# Designing a minibinder for acyl carrier protein

The target is an acyl carrier protein from Oscillospiraceae.

Target sequence: MVKEKIIEMLAEATDVEASTITLDTKFSDLGVDSLDMTEMCMDLEDEFGIEFTPSPEITTVGKLVEAVEKLTNED

Starting minibinder, 77 residues: SIPISMLPPAQRKVAEKTANFVLVFLPDLTRGVSVSRIESIIADFVRDNAGKGWSDREMIKRAVLHAERVLEEIKNQ

A model of the two together, with the target as the first chain:
């Protein structure tokens, strides 16, 4: 659910096919800019009802999924 | 210029969120620039535009873009 939503958002922002995005995909390889990342983070907060503060080690799709899942599971 | 702490509470939350996004998503531009300077750039922008009727989401987006432009100018000096 979290993984699928994040992949959907990235595919929409970049016009990359969702099927090519994996947990190991780096954001730098997708060409997402800072505004795209900012909007995605705010969208994730709204979608999952969380307050999300990203950290510098979140460099891949999988690390973002893990961080969001941790916040949703603490409910 | 002002620190984030001098903003009213609602503006402060917006500015803190903006600062976090700038520090995390723009590391090449923030390198060598103090956190307090980055925070002041953002706090000044939020204060100066508080009367525009923007949502928090819109304020954050515009403040990130503003901070990026200012940091690029600093880097190019």
């Amino acid at each position: 659910m979290v993984k699928e939503k994040i992949i959907e958002m990235l595919a929409e922002a970049t016009d990359v096919e969702a099927s090519t995005i994996t947990l190991d995909t780096k954001f730098s390889d997708l060409g997402v800019d800072s505004l795209d990342m900012t909007e995605m983070c705010m969208d994730l907060e709204d979608e999952f009802g969380i307050e999300f503060t990203p950290s510098p080690e979140i460099t891949t799709v999988g690390k973002l999924v893990e961080a969001v899942e941790k916040l949703t599971n603490e409910d | 210029s002002i620190p984030i702490s001098m903003l009213p509470p609602a503006q402060r939350k917006v500015a803190e969120k903006t600062a976090n996004f700038v520090l995390v998503f723009l590391p090449d531009l923030t390198r060598g620039v103090s956190v307090s300077r980055i925070e002041s750039i953002i706090a000044d922008f939020v204060r100066d535009n508080a009367g525009k009727g923007w949502s928090d989401r819109e304020m954050i987006k515009r403040a990130v873009l503003h901070a990026e432009r200012v940091l690029e100018e600093i880097k190019n000096q």

The target site combines a helical stretch, Ser34 to Asp46, rich in hydrophobic and acidic residues, with a loop, Glu51 to Pro56. All structures and outcomes here come from computation, not experiment.

Each round mutates the parent sequence, the best design so far, and only predicted improvements carry forward. Residues belong to the binder unless marked "target".

## Round 1

Problem: Is the predicted effect of Lys17His + Asn20Ala on affinity positive, negative, or null?

Solution: Negative. In helix 1, His17 trades a salt bridge with target Glu45 for a hydrogen bond, and Ala20 only grazes target Thr53, where asparagine packed. Either loss could be responsible.

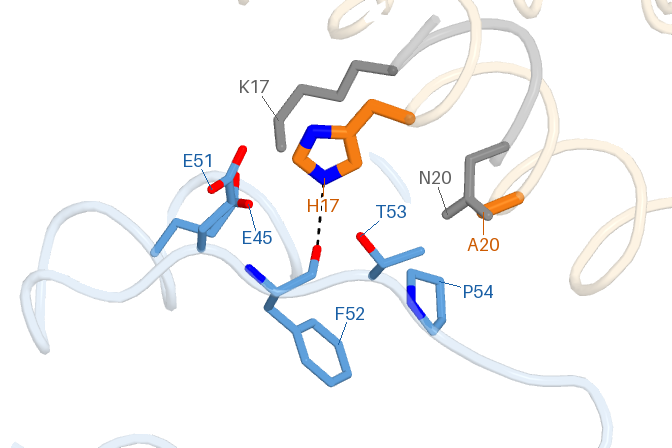
Lys17His + Asn20Ala near target Glu45 and Thr53, with old side chains gray, new ones orange and target residues blue. Here and below, any dashes link polar atoms that lie close in one sampled model; some don't hold up in repeat predictions, and the text doesn't count them.

## Round 2

Problem: Is Leu65Phe likely to make the binder stickier?

Solution: No, predicted binding is unchanged. The ring, in helix 3, rests against target Leu35, which leucine only brushed, and Arg57 gains a salt bridge to target Glu39. Extra contacts need not help.

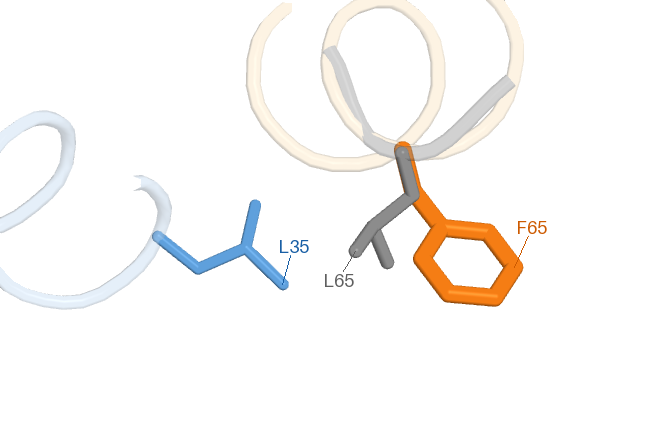
Leu65Phe beside target Leu35.

## Round 3

Problem: Would you expect Lys13His to destabilise the complex?

Solution: No, modelled stability stays about the same. Either helix 1 side chain scarcely reaches target Glu51. A new hydrogen bond from Lys17 to the target Phe52 backbone brings no evident benefit.

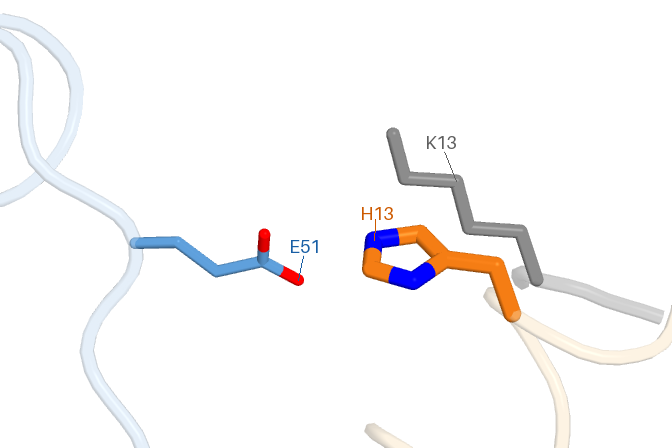
Lys13His beside target Glu51.

## Round 4

Problem: Compared with the parent sequence, does Pro3Leu + Phe21Leu + His66Asp improve predicted binding?

Solution: No, it declines. Phe21, in helix 1, spans target Thr38, Cys41, Met42 and Pro54; the smaller leucine keeps only the proline. That loss is a plausible cause, though the mutations at 3 and 66, away from the interface, may contribute.

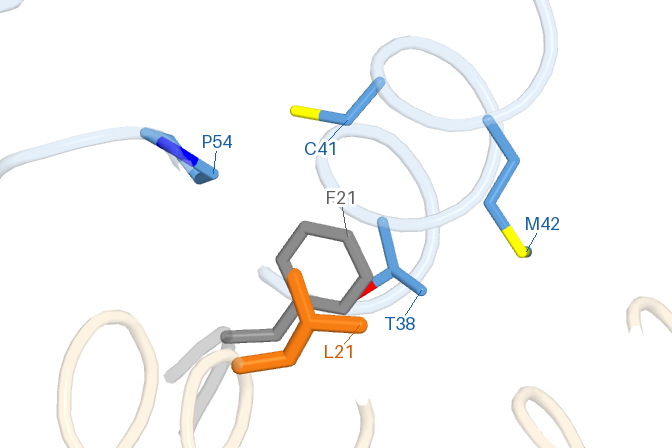
Phe21Leu among target Thr38, Cys41, Met42 and Pro54.

## Round 5

Problem: Is the computed effect of Arg57Tyr + Lys61Ile on affinity positive, negative, or null?

Solution: Null. Helix 3 loses salt bridges to target Glu39, Asp43 and Asp46. Both positions keep their packing, however, and Tyr57 hydrogen-bonds to target Asp43, which may compensate.

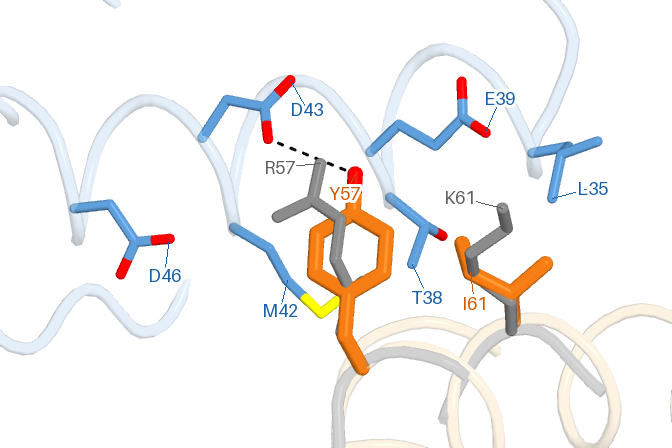
Arg57Tyr + Lys61Ile near target Glu39, Met42, Asp43 and Asp46.

## Round 6

Problem: Is Phe21Met + Phe25Tyr + Arg57Glu likely to make the binder stickier?

Solution: No, it is predicted to be far less sticky. No reliable complex emerges. Plausibly, position 21 misses its ring, Glu57 repels target Asp43 and Asp46, and a hydroxyl fits poorly where Phe25, in helix 1, met target Met37 and Cys41.

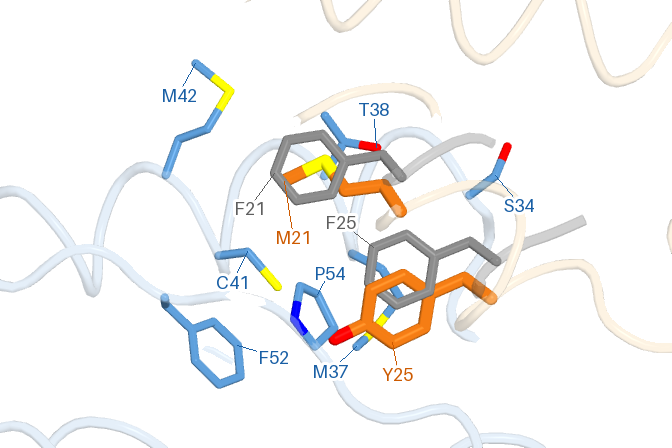
Phe21Met + Phe25Tyr near target Met37, Cys41 and Pro54.

## Round 7

Problem: Would you expect Lys61Trp to destabilise the complex?

Solution: No, predicted stability holds. Tryptophan keeps contact with target Leu35 but gives up target Met42 and the salt bridge to target Glu39, suggesting that this charge pair is dispensable.

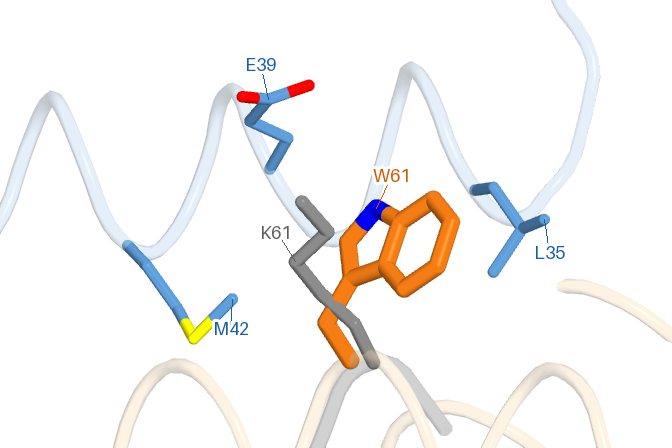
Lys61Trp near target Leu35, Glu39 and Met42.

## Round 8

Problem: Does Phe21Val + Arg57Leu improve modelled binding over the parent sequence?

Solution: No, it declines. The short Val21 loses target Met42 and Pro54, and Leu57 cannot form arginine's salt bridges. The binder shifts, drawing Val24 off target Ser55 and Pro56. New contacts, including Lys17 against target Met42, apparently fail to compensate.

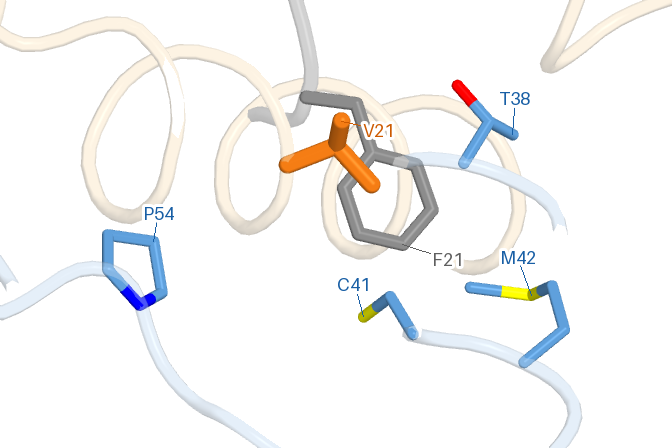
Phe21Val among target Thr38, Cys41, Met42 and Pro54.

## Round 9

Problem: Is the predicted effect of Phe21Leu + Phe25Leu + Arg57Val on affinity positive, negative, or null?

Solution: Strongly negative. The binder cannot be placed with confidence. Removing both rings from target Cys41 and Pro54, along with arginine's charge, probably leaves too little to anchor it.

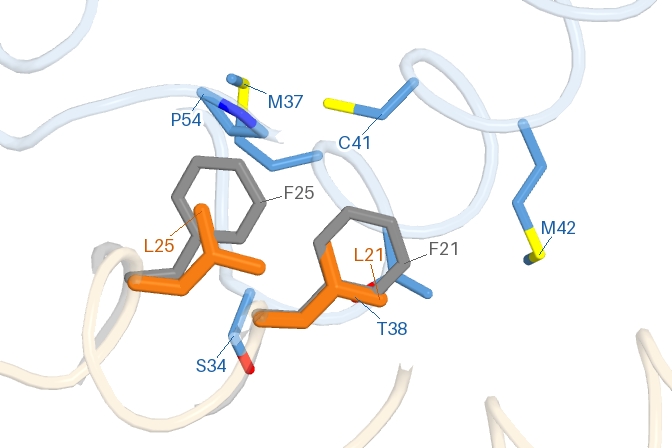
Phe21Leu + Phe25Leu near target Met37, Cys41 and Pro54.

## Round 10

Problem: Is Val64Phe likely to make the binder stickier?

Solution: Yes, it is predicted to be stickier. Valine, in helix 3, hardly reached the target. Phenylalanine lies against target Ser34 and Leu35, while Phe25 gains target Thr38. The larger hydrophobic side chain seems to fill a gap, and it joins the parent sequence.

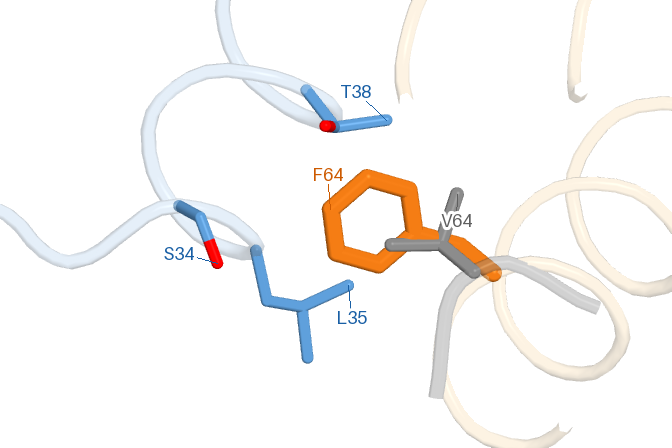
Val64Phe near target Ser34, Leu35 and Thr38.

## Round 11

Problem: Would you expect Asn20Ser + Leu26Phe to destabilise the complex?

Solution: Yes, the modelled complex is destabilised. Ser20 only skims target Thr53, and Val24 loses target Pro56. In the loop, Phe26 meets target Ser34 just as leucine did. As in round 1, shortening Asn20 is a suspect but is not tested alone.

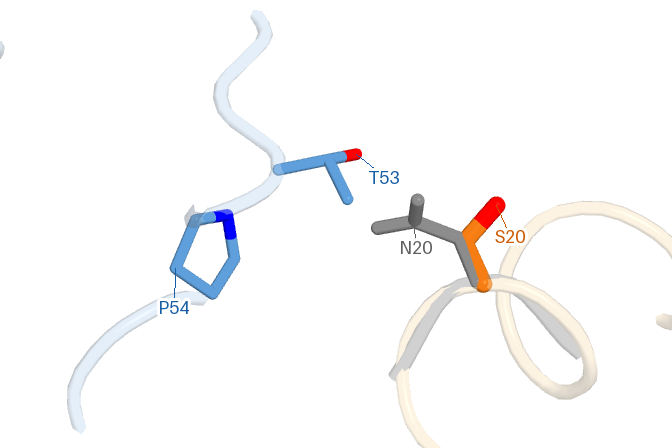
Asn20Ser beside target Thr53 and Pro54.

## Round 12

Problem: Compared with the parent sequence, does Phe21His + Ile60Lys improve predicted binding?

Solution: Yes, it improves, and both mutations carry forward. His21 gives up target Cys41 and Met42, but its polar ring stays against target Pro54 and hydrogen-bonds to target Thr38. Asn20 gains a hydrogen bond to the target Pro54 backbone. Lys60, in helix 3, keeps isoleucine's contact with target Met42, and its charge may suit the acidic surroundings. Either mutation could explain the gain.

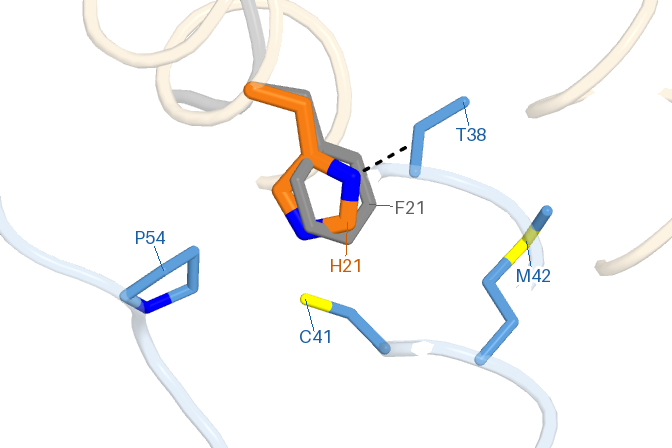
Phe21His among target Thr38, Cys41, Met42 and Pro54.

## Round 13

Problem: Is the computed effect of Phe64Val on affinity positive, negative, or null?

Solution: Strongly negative. Without the ring covering target Ser34, Leu35 and Thr38, no dependable binding arrangement is found. The starting design tolerated valine, so the round 12 mutations may have increased reliance on this packing.

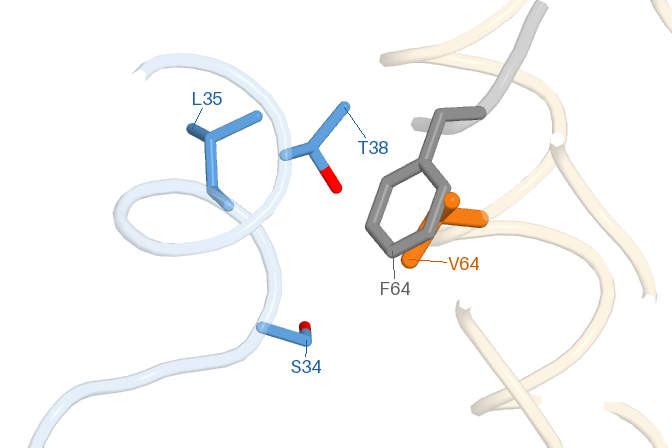
Phe64Val near target Ser34, Leu35 and Thr38.

## Round 14

Problem: Is Phe64Met + Leu65Ile likely to make the binder stickier?

Solution: No, expected binding is unchanged. Met64 retains only target Ser34, while Ile65 maintains leucine's contact with target Leu35. Position 64 may need reach more than aromaticity.

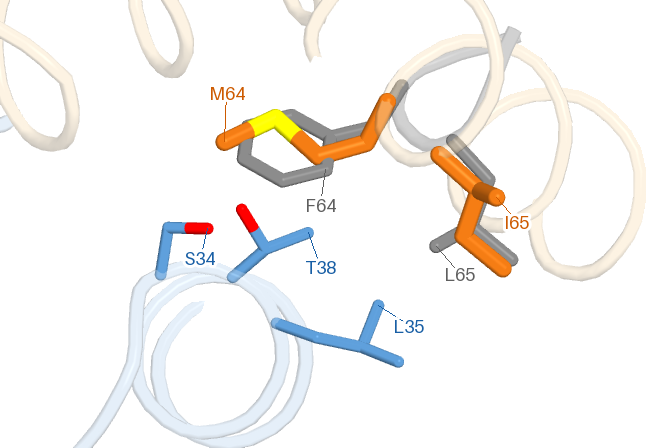
Phe64Met + Leu65Ile near target Ser34, Leu35 and Thr38.

## Round 15

Problem: Would you expect Pro3Leu + Val14Ile + His66Phe to destabilise the complex?

Solution: No, it is predicted to be stabilised, and all three mutations are kept. These positions, in a loop, helix 1 and helix 3 respectively, make no lasting target contact before or after, so contacts do not explain the gain.

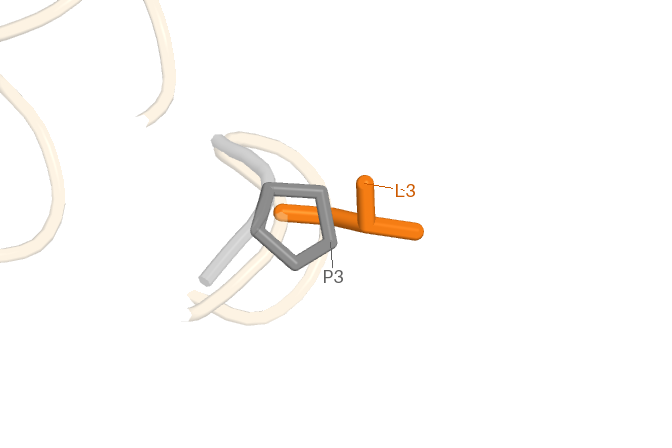
Pro3Leu, with no target residue close enough to draw.

## Round 16

Problem: Does His21Phe + Val24Tyr + Glu68Lys improve predicted binding over the parent sequence?

Solution: No, it declines sharply. Phe21 regains target Cys41 and Met42, and Tyr24 adds target Pro54, but hydrogen bonds vanish between position 21 and target Thr38, and between Asn20 and target Pro54. Position 68 still only brushes target Ser34. Since Phe21 served earlier designs, tyrosine's bulk or the charge reversal may share the blame.

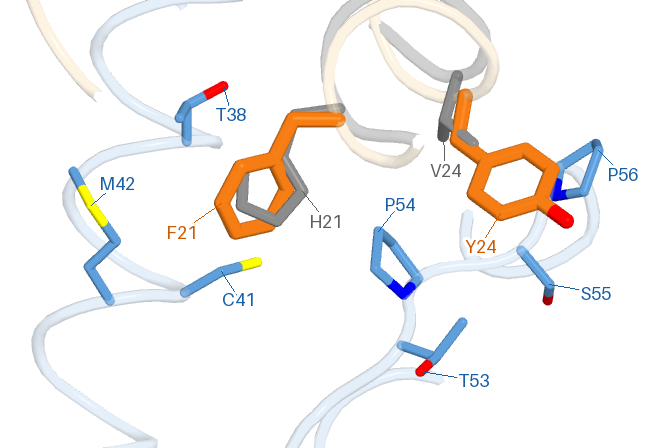
His21Phe + Val24Tyr near target Thr38, Pro54, Ser55 and Pro56.

## The resulting design

The best design comes from round 15 and is predicted to bind far better than the start. It carries Pro3Leu + Val14Ile + Phe21His + Ile60Lys + Val64Phe + His66Phe.

Final sequence: SILISMLPPAQRKIAEKTANHVLVFLPDLTRGVSVSRIESIIADFVRDNAGKGWSDREMKKRAFLFAERVLEEIKNQ

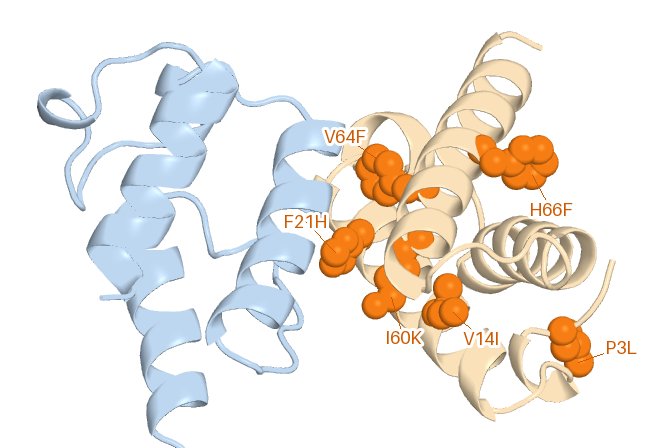
The final complex, with the target pale blue, the binder pale orange and mutated side chains as orange spheres.

## What this target wants

The predictions most clearly favor a large hydrophobic side chain at 64, against target Ser34 and Leu35: phenylalanine, or perhaps methionine, rather than valine.

Combined mutations suggest keeping rings at 21 and 25, with histidine hydrogen-bonding to target Thr38 and phenylalanine covering target Met37, Cys41 and Pro54. Along the target loop, they favor Asn20 and the compact Val24.

Lys17, Arg57 and Lys61 pair with the target's acidic residues, although 57 and 61 tolerate neutral replacements that still pack. The predictions caution against aliphatic residues at 21 or 25, a shorter side chain at 20 and an acid at 57, though none of these is tested alone.